The surface we want to cover is a patch on a small domain where helix meets loop. The helical part offers an oily strip of leucine, alanine and isoleucine with an aspartate beside it. The loop next door brings more polar groups and a second aspartate. So a binder here has to satisfy grease and negative charge side by side.

The target is a DUF1801 domain-containing protein from Bacteroidota, and the binder is a nanobody. Everything I show you is computed, the structures and the shifts in binding alike; nobody has measured any of it, and whether any of these designs really binds is unknown.

Here is the target: MNEALTGFYFQKTEPQQSCLLALRDIILNCHNSIEETLNYGMPLFTYKGKRLCYLWVDKKTQWPYILIVDGDKISHHALQTGNRARMKILPVDPNTDIQIEIIEEIMELAVSYKK

And here is the starting nanobody: QVQLVESGGGLVQPGGSLRLSCAASGFTLSKYYMGWFRQDPGKEREFVAALGGKTGITAYADSVKGRFTISRDNAKNTLYLQMNNPKPEDTAVYYCARLVSFRFFSPSFTADYWGQGTQVTVSS

The two are predicted to dock like this:
């Protein structure tokens, strides 16, 4: 993890910090070709150089969420569109247990549309 | 089929050390989240340690922090628990498990597959 990414994750307070680090691990573990960088102050995950998703924190709820770049191309019961034209989010309550399979299902769908 | 087989249990003196092994088959261990749990007779299983997938994120029960270390060898598809400075309170059957949900802060973990367990006895 580079210095800028370390700054993002370790500046968060609990329970956000642990939740974001767990989400990071799950996303990176979904496929060997997923890489992480910082873009516009947010962790960006790429698949073979193409943007896959971001990690961020909702200012109102204070919940971490996964922002799926090609959300308009995938469907999953846990994804929310809200007012977004293309992207969808998976919000994650940091005080509950992360269901690994849900994130893996979403990431597998997202990866499939990147060729 | 998914199988988890623990080994390396036995009698150990306080202040000594012991390493437990968990041989995994039917899946690639590094693709999953793994944990160690333990159980006293007549009590519920309690969480001991967990190890994440790609980044190696870990969690430990407060009672074992600084004494136990969870690790893995991906080439051998094997999970380990290094137990340093064991105490009589660490006497239990130790189980290896594959995790399906977790929360690292205020740790909480659930599993879909369990090993048969290995007995660890810390003499007083």
């Amino acid at each position: 993890m580079n210095e800028a990414l370390t700054g993002f994750y370790f500046q968060k307070t609990e329970p956000q910090q642990s939740c974001l680090l767990a989400l990071r691990d799950i996303i990176l573990n979904c496929h060997n070709s997923i890489e992480e960088t910082l873009n516009y102050g947010m962790p960006l995950f790429t698949y073979k150089g193409k943007r896959l998703c971001y990690l961020w924190v909702d200012k109102k709820t204070q919940w971490p969420y996964i922002l799926i770049v090609d959300g308009d191309k995938i469907s999953h019961h846990a994804l929310q569109t809200g007012n977004r034209a293309r992207m969808k989010i998976l919000p994650v309550d940091p005080n509950t247990d992360i269901q690994i399979e849900i994130i893996e299902e979403i990431m597998e769908l997202a990866v499939s549309y990147k060729k | 089929q998914v199988q988890l087989v623990e080994s390396g249990g036995g009698l150990v003196q306080p202040g000594g050390s012991l390493r437990l092994s968990c041989a995994a088959s039917g899946f690639t261990l590094s693709k999953y989240y793994m944990g160690w749990f333990r159980q006293d007779p007549g009590k519920e299983r309690e969480f001991v340690a967990a190890l994440g997938g790609k980044t190696g994120i870990t969690a430990y029960a407060d009672s074992v922090k600084g004494r136990f270390t969870i690790s893995r060898d991906n080439a051998k598809n094997t999970l380990y628990l290094q137990m340093n400075n064991p105490k009589p309170e660490d006497t239990a059957v130790y189980y290896c498990a594959r995790l399906v949900s977790f929360r690292f802060f205020s740790p909480s973990f659930t599993a879909d597959y369990w090993g048969q367990g290995t007995q660890v006895t810390v003499s007083s």

Residues are numbered straight along each chain, not by an antibody scheme. On the target, L21, A22, I26 and I100 supply most of the grease, and D25 and D97 are the two aspartates. On the binder, CDR2 sits over D25, while CDR3 runs along the loop from N95 to I100. Each candidate changes the current baseline, and a change is carried forward only if predicted binding improves. Try to guess each one before I tell you.

We begin in CDR2 with G53P. In the starting model, G53 makes a backbone hydrogen bond to D25 and little else. It is G53P that is being evaluated, and the resulting binder is predicted to be a much tighter binder of the target than the starting design. The modelled proline gives up that hydrogen bond and rests against N29 instead. Probably the extra nonpolar surface is worth more here than the lost bond. G53P joins the baseline.

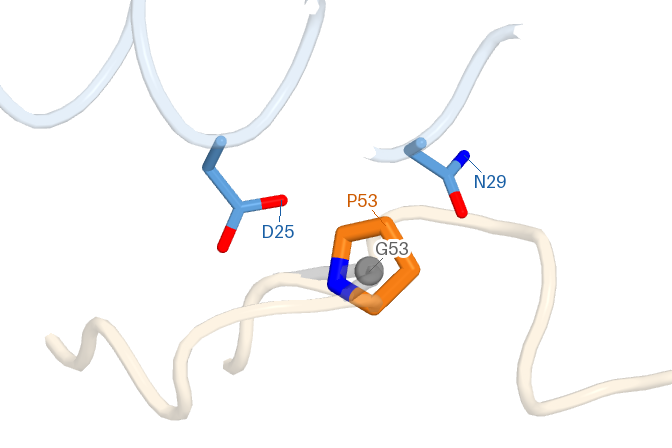
Close-up of G53P with target residues D25 and N29; the old side chain is gray, the new one orange and the target blue. Throughout, dashed lines are the polar contacts of just the one model drawn; some don't hold up in repeat predictions, and the text doesn't count them.

Next, the tip of CDR3, with F105Y. F105 lies against E14 and P15 on the target. Bottom line on F105Y: predicted binding is essentially unaffected. Y105 keeps the same two neighbours, so the added hydroxyl seems to find nothing new to do. The baseline stays as it is.

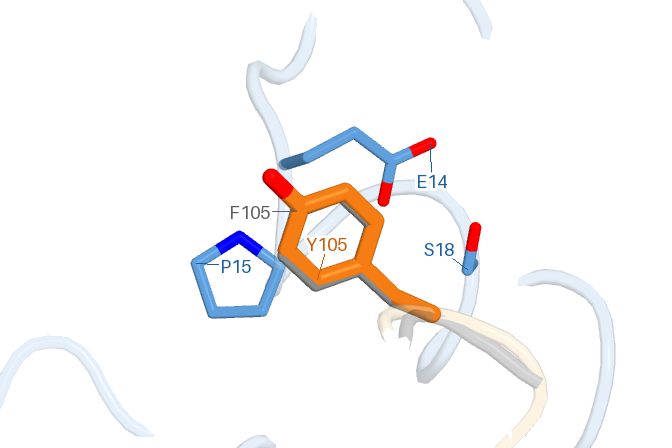
Close-up of F105Y with target residues E14, P15 and S18.

Now a double mutation, T55E/S101G. T55 is busy with D25: its backbone and its side chain both hydrogen-bond to it, and it sits against it as well. S101 leans on Q99. Summary line: T55E/S101G and predicted binding to the target. Direction: steeply downward. The model can't place either new residue with confidence, so there are no contacts to read. A glutamate facing D25 would put two negative charges together, which is a likely problem, but the pair can't be separated from this result. The baseline is unchanged.

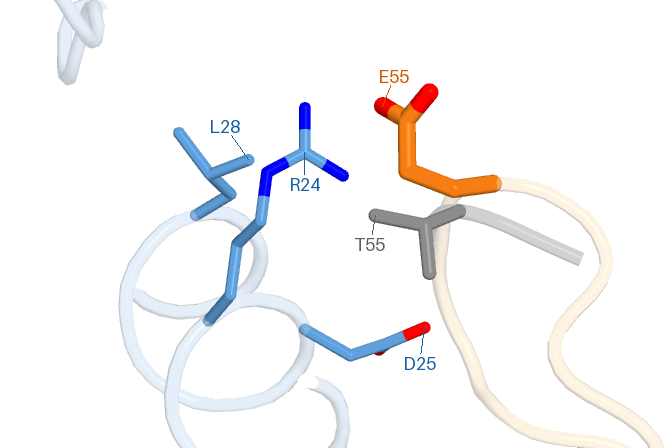
Close-up of T55E, the variant laid onto the earlier design's pose, with target residues R24, D25 and L28.

I57H is the next candidate. I57 reaches L21, A22 and D25, so it covers part of the oily strip. Binding was evaluated computationally for I57H, which is expected to hurt it badly. H57 touches only D25, and K54 and T55 both lose their backbone hydrogen bonds to that aspartate. A more polar ring is probably a poor substitute for an oily side chain against L21 and A22. We keep I57.

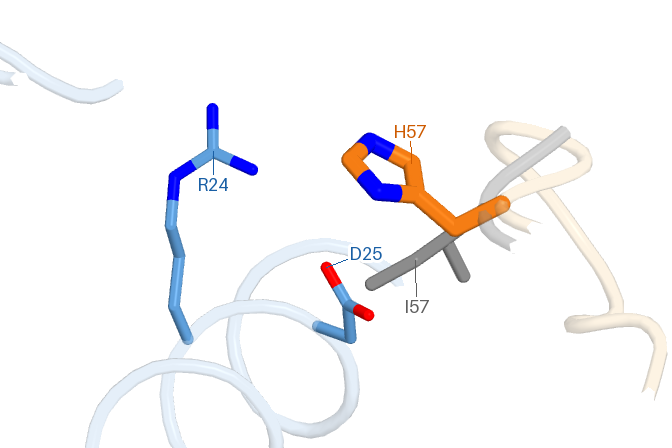
Close-up of I57H, the old binder laid onto the new pose, with target residues R24 and D25.

Staying at that position, we try I57L together with V100N. V100 pairs backbone to backbone with I100 on the target. With I57L/V100N introduced, the predicted affinity of the binder for the target falls sharply. L57 still covers L21 and A22 but leaves D25, while N100 keeps its backbone pairing. Elsewhere, R103 loses its salt bridge to D97, and K54 trades its bond to D25 for one to the backbone of L28. Those losses may explain the drop, but not which mutation causes it. Neither is kept.

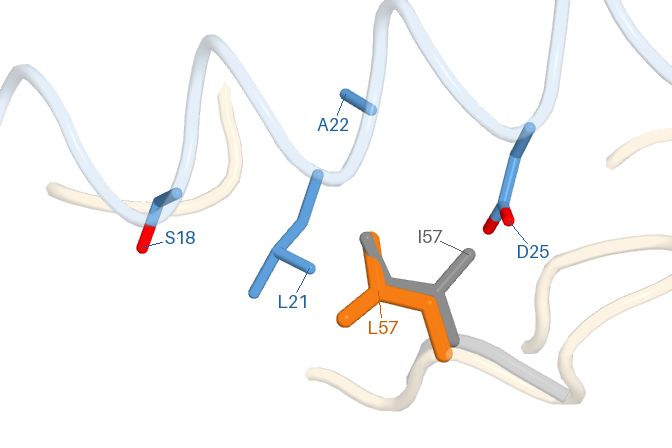
Close-up of I57L with target residues S18, L21, A22 and D25.

Over to CDR1, and Y33S. In the current baseline, the Y33 side chain hydrogen-bonds to D25 and to the backbone of A22 and I26, and its ring lies over D25, I26 and I100. Applied to this binder, Y33S is predicted to be strongly detrimental to binding the target. The model finds no reliable placement for S33. Serine keeps a hydroxyl but has no ring, so the likely loss is the broad nonpolar cover over the isoleucines. Y33 stays.

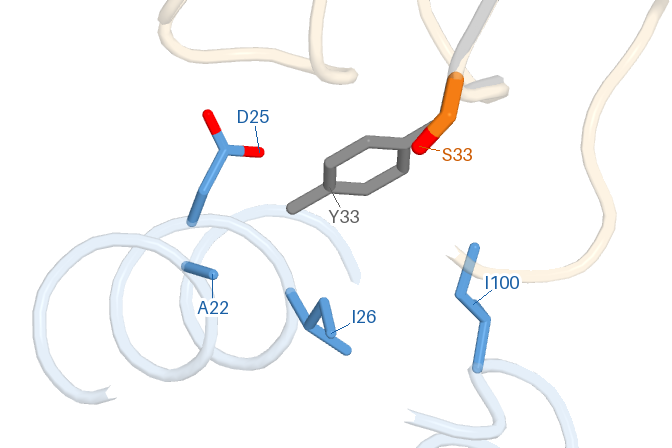
Close-up of Y33S, the variant laid onto the earlier design's pose, with target residues A22, D25, I26 and I100.

The next pair is K54H/V100W. K54 makes a backbone hydrogen bond to D25 and lays its side chain along L28 and N29; V100 has the backbone pairing we just met. It is K54H/V100W that is being evaluated, and the resulting binder is predicted to be a far looser binder of the target than the baseline. Neither new residue settles into a trustworthy position. Tryptophan is much bulkier than valine and may not fit, but the blame can't be divided. Both original residues remain.

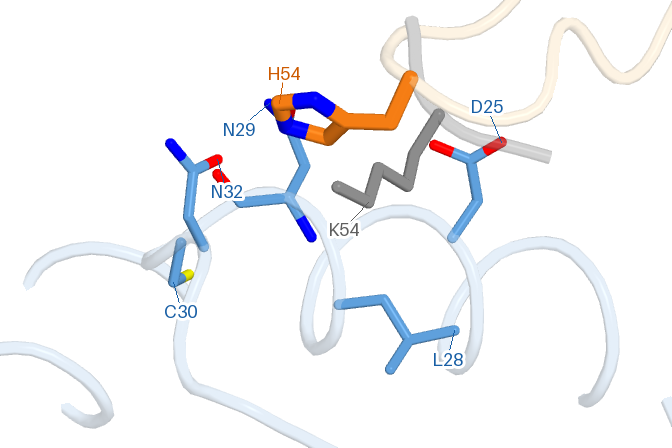
Close-up of K54H, the variant laid onto the earlier design's pose, with target residues D25, L28, N29, C30 and N32.

R103T takes us to the other aspartate. R103 forms a salt bridge with D97, hydrogen-bonds to the backbone of N95, and lies across N95, T96 and D97. Bottom line on R103T: much poorer predicted binding. T103 still touches T96 and D97, and S101 picks up a hydrogen bond to D97, but that doesn't make up the difference. Threonine carries no charge, so the salt bridge is gone, and that is the likeliest reason. R103 stays.

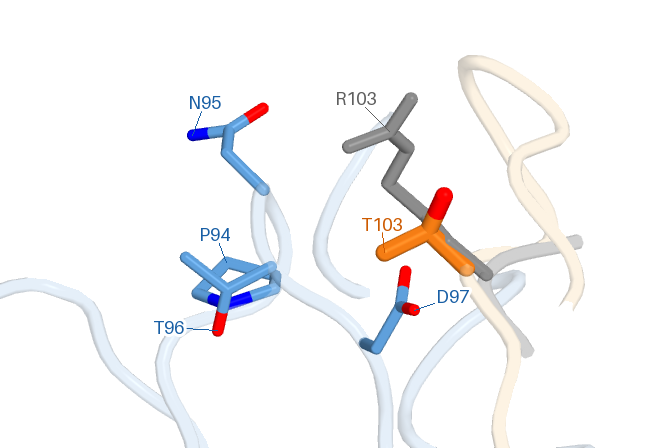
Close-up of R103T with target residues P94, N95, T96 and D97.

Back to T55, this time with T55V alone. Valine is close to threonine in size but has no hydroxyl. Summary line: T55V and predicted binding to the target. Direction: strongly downward. Every T55 contact with D25 disappears, leaving V55 with only a light brush against L28 and N29. Y33 also comes away from D25, and I57 from A22. The missing polar group is a reasonable suspect. T55 is retained.

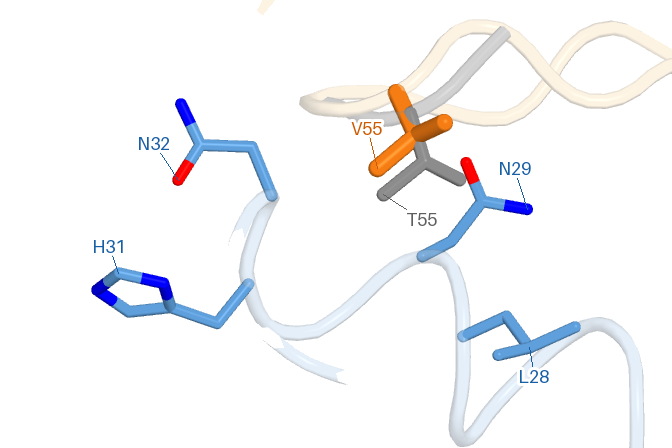
Close-up of T55V, the old binder laid onto the new pose, with target residues L28, N29, H31 and N32.

In the middle of CDR3, consider F102M. F102 fills the space beside A22, I26, I98 and I100, and pairs through its backbone with I98. Binding was evaluated in the model for F102M, which is predicted to hurt it, though less drastically than the last few. M102 keeps the backbone pairing and its contact with I26 and I100, but lets go of A22 and I98. Less nonpolar cover is one plausible reason. F102 stays for now.

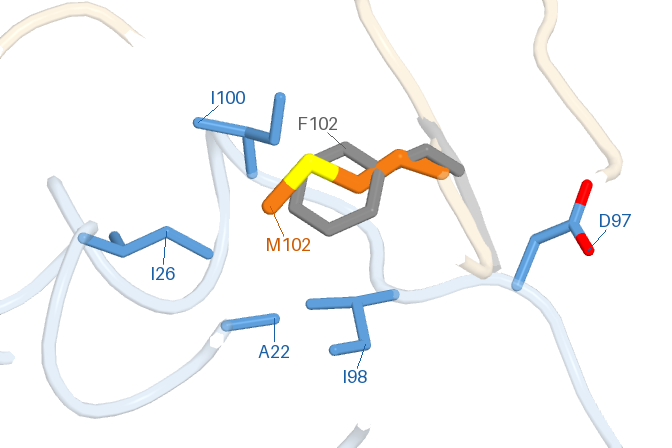
Close-up of F102M with target residues A22, I26, D97, I98 and I100.

G52N is a change at a quiet spot. G52 only grazes D25. With G52N introduced, the predicted affinity of the binder for the target falls a long way. The model offers no dependable position for N52, so the contacts don't tell us why. Perhaps there is simply no room for a side chain here. The glycine is kept.

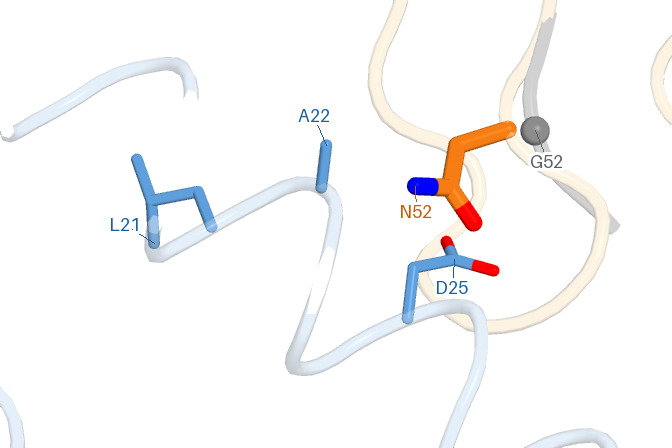
Close-up of G52N, the variant laid onto the earlier design's pose, with target residues L21, A22 and D25.

Now Y33F, brought in together with F105Y. You know both old residues: Y33 with its hydrogen bonds and its ring, F105 against E14 and P15. Applied to this binder, Y33F/F105Y is predicted to be beneficial for binding the target. F33 gives up the side-chain hydrogen bonds but keeps the ring over D25, I26 and I100; Y105 sits where F105 sat. Since F105Y alone made no real difference on this same baseline, the gain probably comes from Y33F. The contact list doesn't explain it, though burying a hydroxyl may carry a cost that phenylalanine avoids. Both mutations enter the baseline.

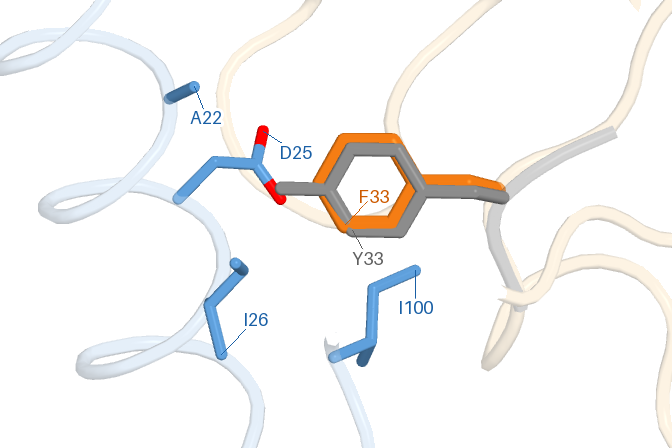
Close-up of Y33F with target residues A22, D25, I26 and I100.

We return to position 102 with F102I. The phenylalanine still touches A22, I26, I98 and I100, with its backbone paired to I98. It is F102I that is being evaluated, and the resulting binder is predicted to be a tighter binder of the target than the baseline. Yet I102 keeps only I26, I100 and the backbone pairing, just as methionine did, and S101 drifts off Q99. So these contacts can't explain why the two differ, and the baselines differ too. F102I is carried forward.

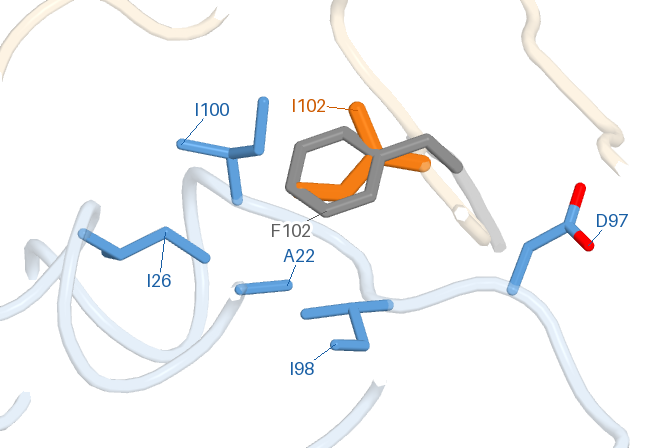
Close-up of F102I with target residues A22, I26, D97, I98 and I100.

I57K asks whether a positive charge helps near D25. I57 is still on L21, A22 and D25. Bottom line on I57K: much poorer predicted binding. K57 lies against S18 and L21 instead, away from D25. P53 also leaves D25, and K54 and T55 lose their backbone bonds to it. A charged group probably suits this oily strip badly. I57 remains.

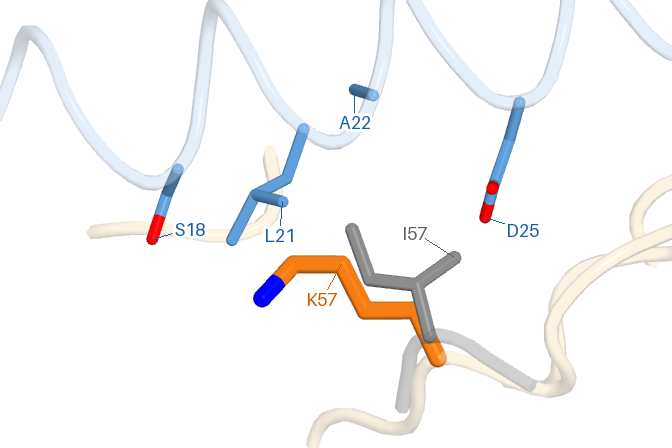
Close-up of I57K with target residues S18, L21, A22 and D25.

T55H is a third look at position 55, where threonine still holds D25 through backbone and side chain. Summary line: T55H and predicted binding to the target. Direction: downward, though not as steeply as with valine. H55 keeps the backbone hydrogen bond and leans on L28, but its side chain no longer bonds to D25. K54 loses its own bond to D25, and F33 its contact there. Histidine's larger size may disturb this tight corner. T55 stays.

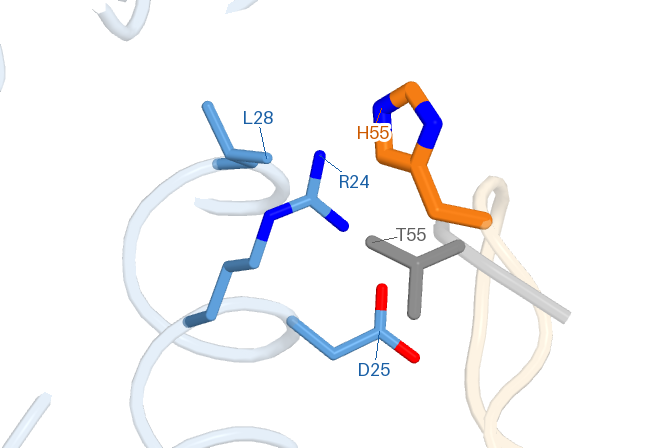
Close-up of T55H with target residues R24, D25 and L28.

With K54G we take a side chain away entirely. K54 covers L28 and N29 and bonds to D25 through its backbone. Binding was evaluated in silico for K54G, which is predicted to hurt it severely. G54 holds no lasting contact with the target. I57 and S101 gain some hydrogen bonding to D25 and D97, but T55 loses its backbone bond. The simplest reading is that the lysine's bulk over L28 and N29 is missed. K54 is kept.

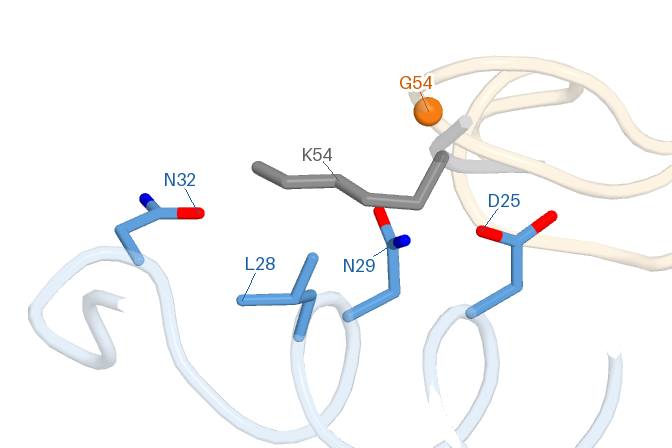
Close-up of K54G with target residues D25, L28, N29 and N32.

G56R adds a large, positive side chain where G56 just skims D25. With G56R introduced, the predicted affinity of the binder for the target falls. R56 finds no stable partner, not even the aspartate. Its bulk may be the trouble, but the contacts don't settle it. G56 stays.

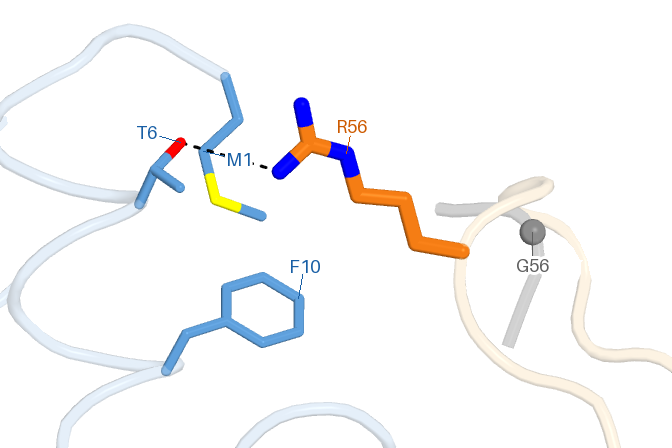
Close-up of G56R, the old binder laid onto the new pose, with target residues M1, T6 and F10.

Y105F reverses one earlier mutation. Y105 rests on E14 and P15. Applied to this binder, Y105F is predicted to be neutral for binding the target. F105 rests on the same two residues, so the hydroxyl again seems not to matter. The baseline keeps Y105.

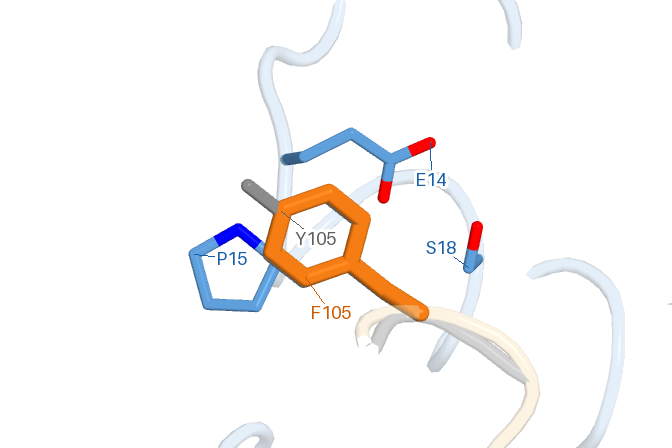
Close-up of Y105F with target residues E14, P15 and S18.

And Y105G strips the ring off altogether, along with its hold on E14 and P15. It is Y105G that is being evaluated, and the resulting binder is predicted to be about as tight a binder of the target as the baseline. G105 only skirts E14 and S18, so that ring probably contributes little. Y105 stays.

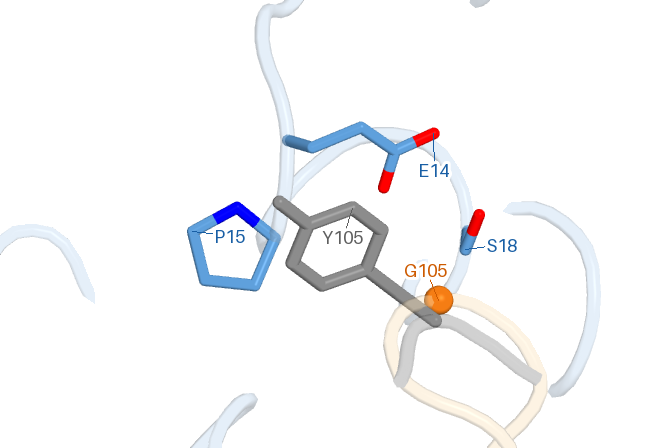
Close-up of Y105G with target residues E14, P15 and S18.

That was the last candidate. The overall best is the baseline we are left with, which carries Y33F, G53P, F102I and F105Y, and it is predicted to bind far better than the starting design: QVQLVESGGGLVQPGGSLRLSCAASGFTLSKYFMGWFRQDPGKEREFVAALGPKTGITAYADSVKGRFTISRDNAKNTLYLQMNNPKPEDTAVYYCARLVSIRFYSPSFTADYWGQGTQVTVSS

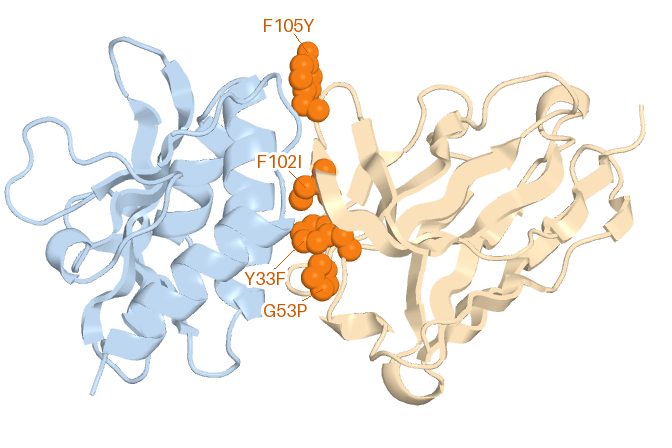
The whole final complex, target in pale blue and binder in pale orange, with the side chains that differ from the start as orange spheres.

So what does this target want from a binder? The predictions favor an oily, aromatic side chain at 33 over D25, I26 and I100, with phenylalanine probably better than tyrosine and serine much worse. At 57 they favor isoleucine against L21 and A22; histidine and lysine both fare badly, and leucine was only seen alongside a second mutation. At 55 they favor a small side chain that can hydrogen-bond to D25: valine and histidine both lose ground, and glutamate does too, in a pair. K54 should keep its length over L28 and N29, and R103 its positive charge for D97. At 53 proline is favored, while 52 and 56 do best left as glycine. Position 102 prefers isoleucine to phenylalanine and phenylalanine to methionine, for reasons the contacts don't show. Position 105 is forgiving and is a poor place to look for gains. V100 and S101 changed only in pairs, so their own weight stays open, and K31, F104 and S108 were never varied. Above all, avoid polar or charged groups against the oily strip, and don't disturb the cluster of contacts around D25.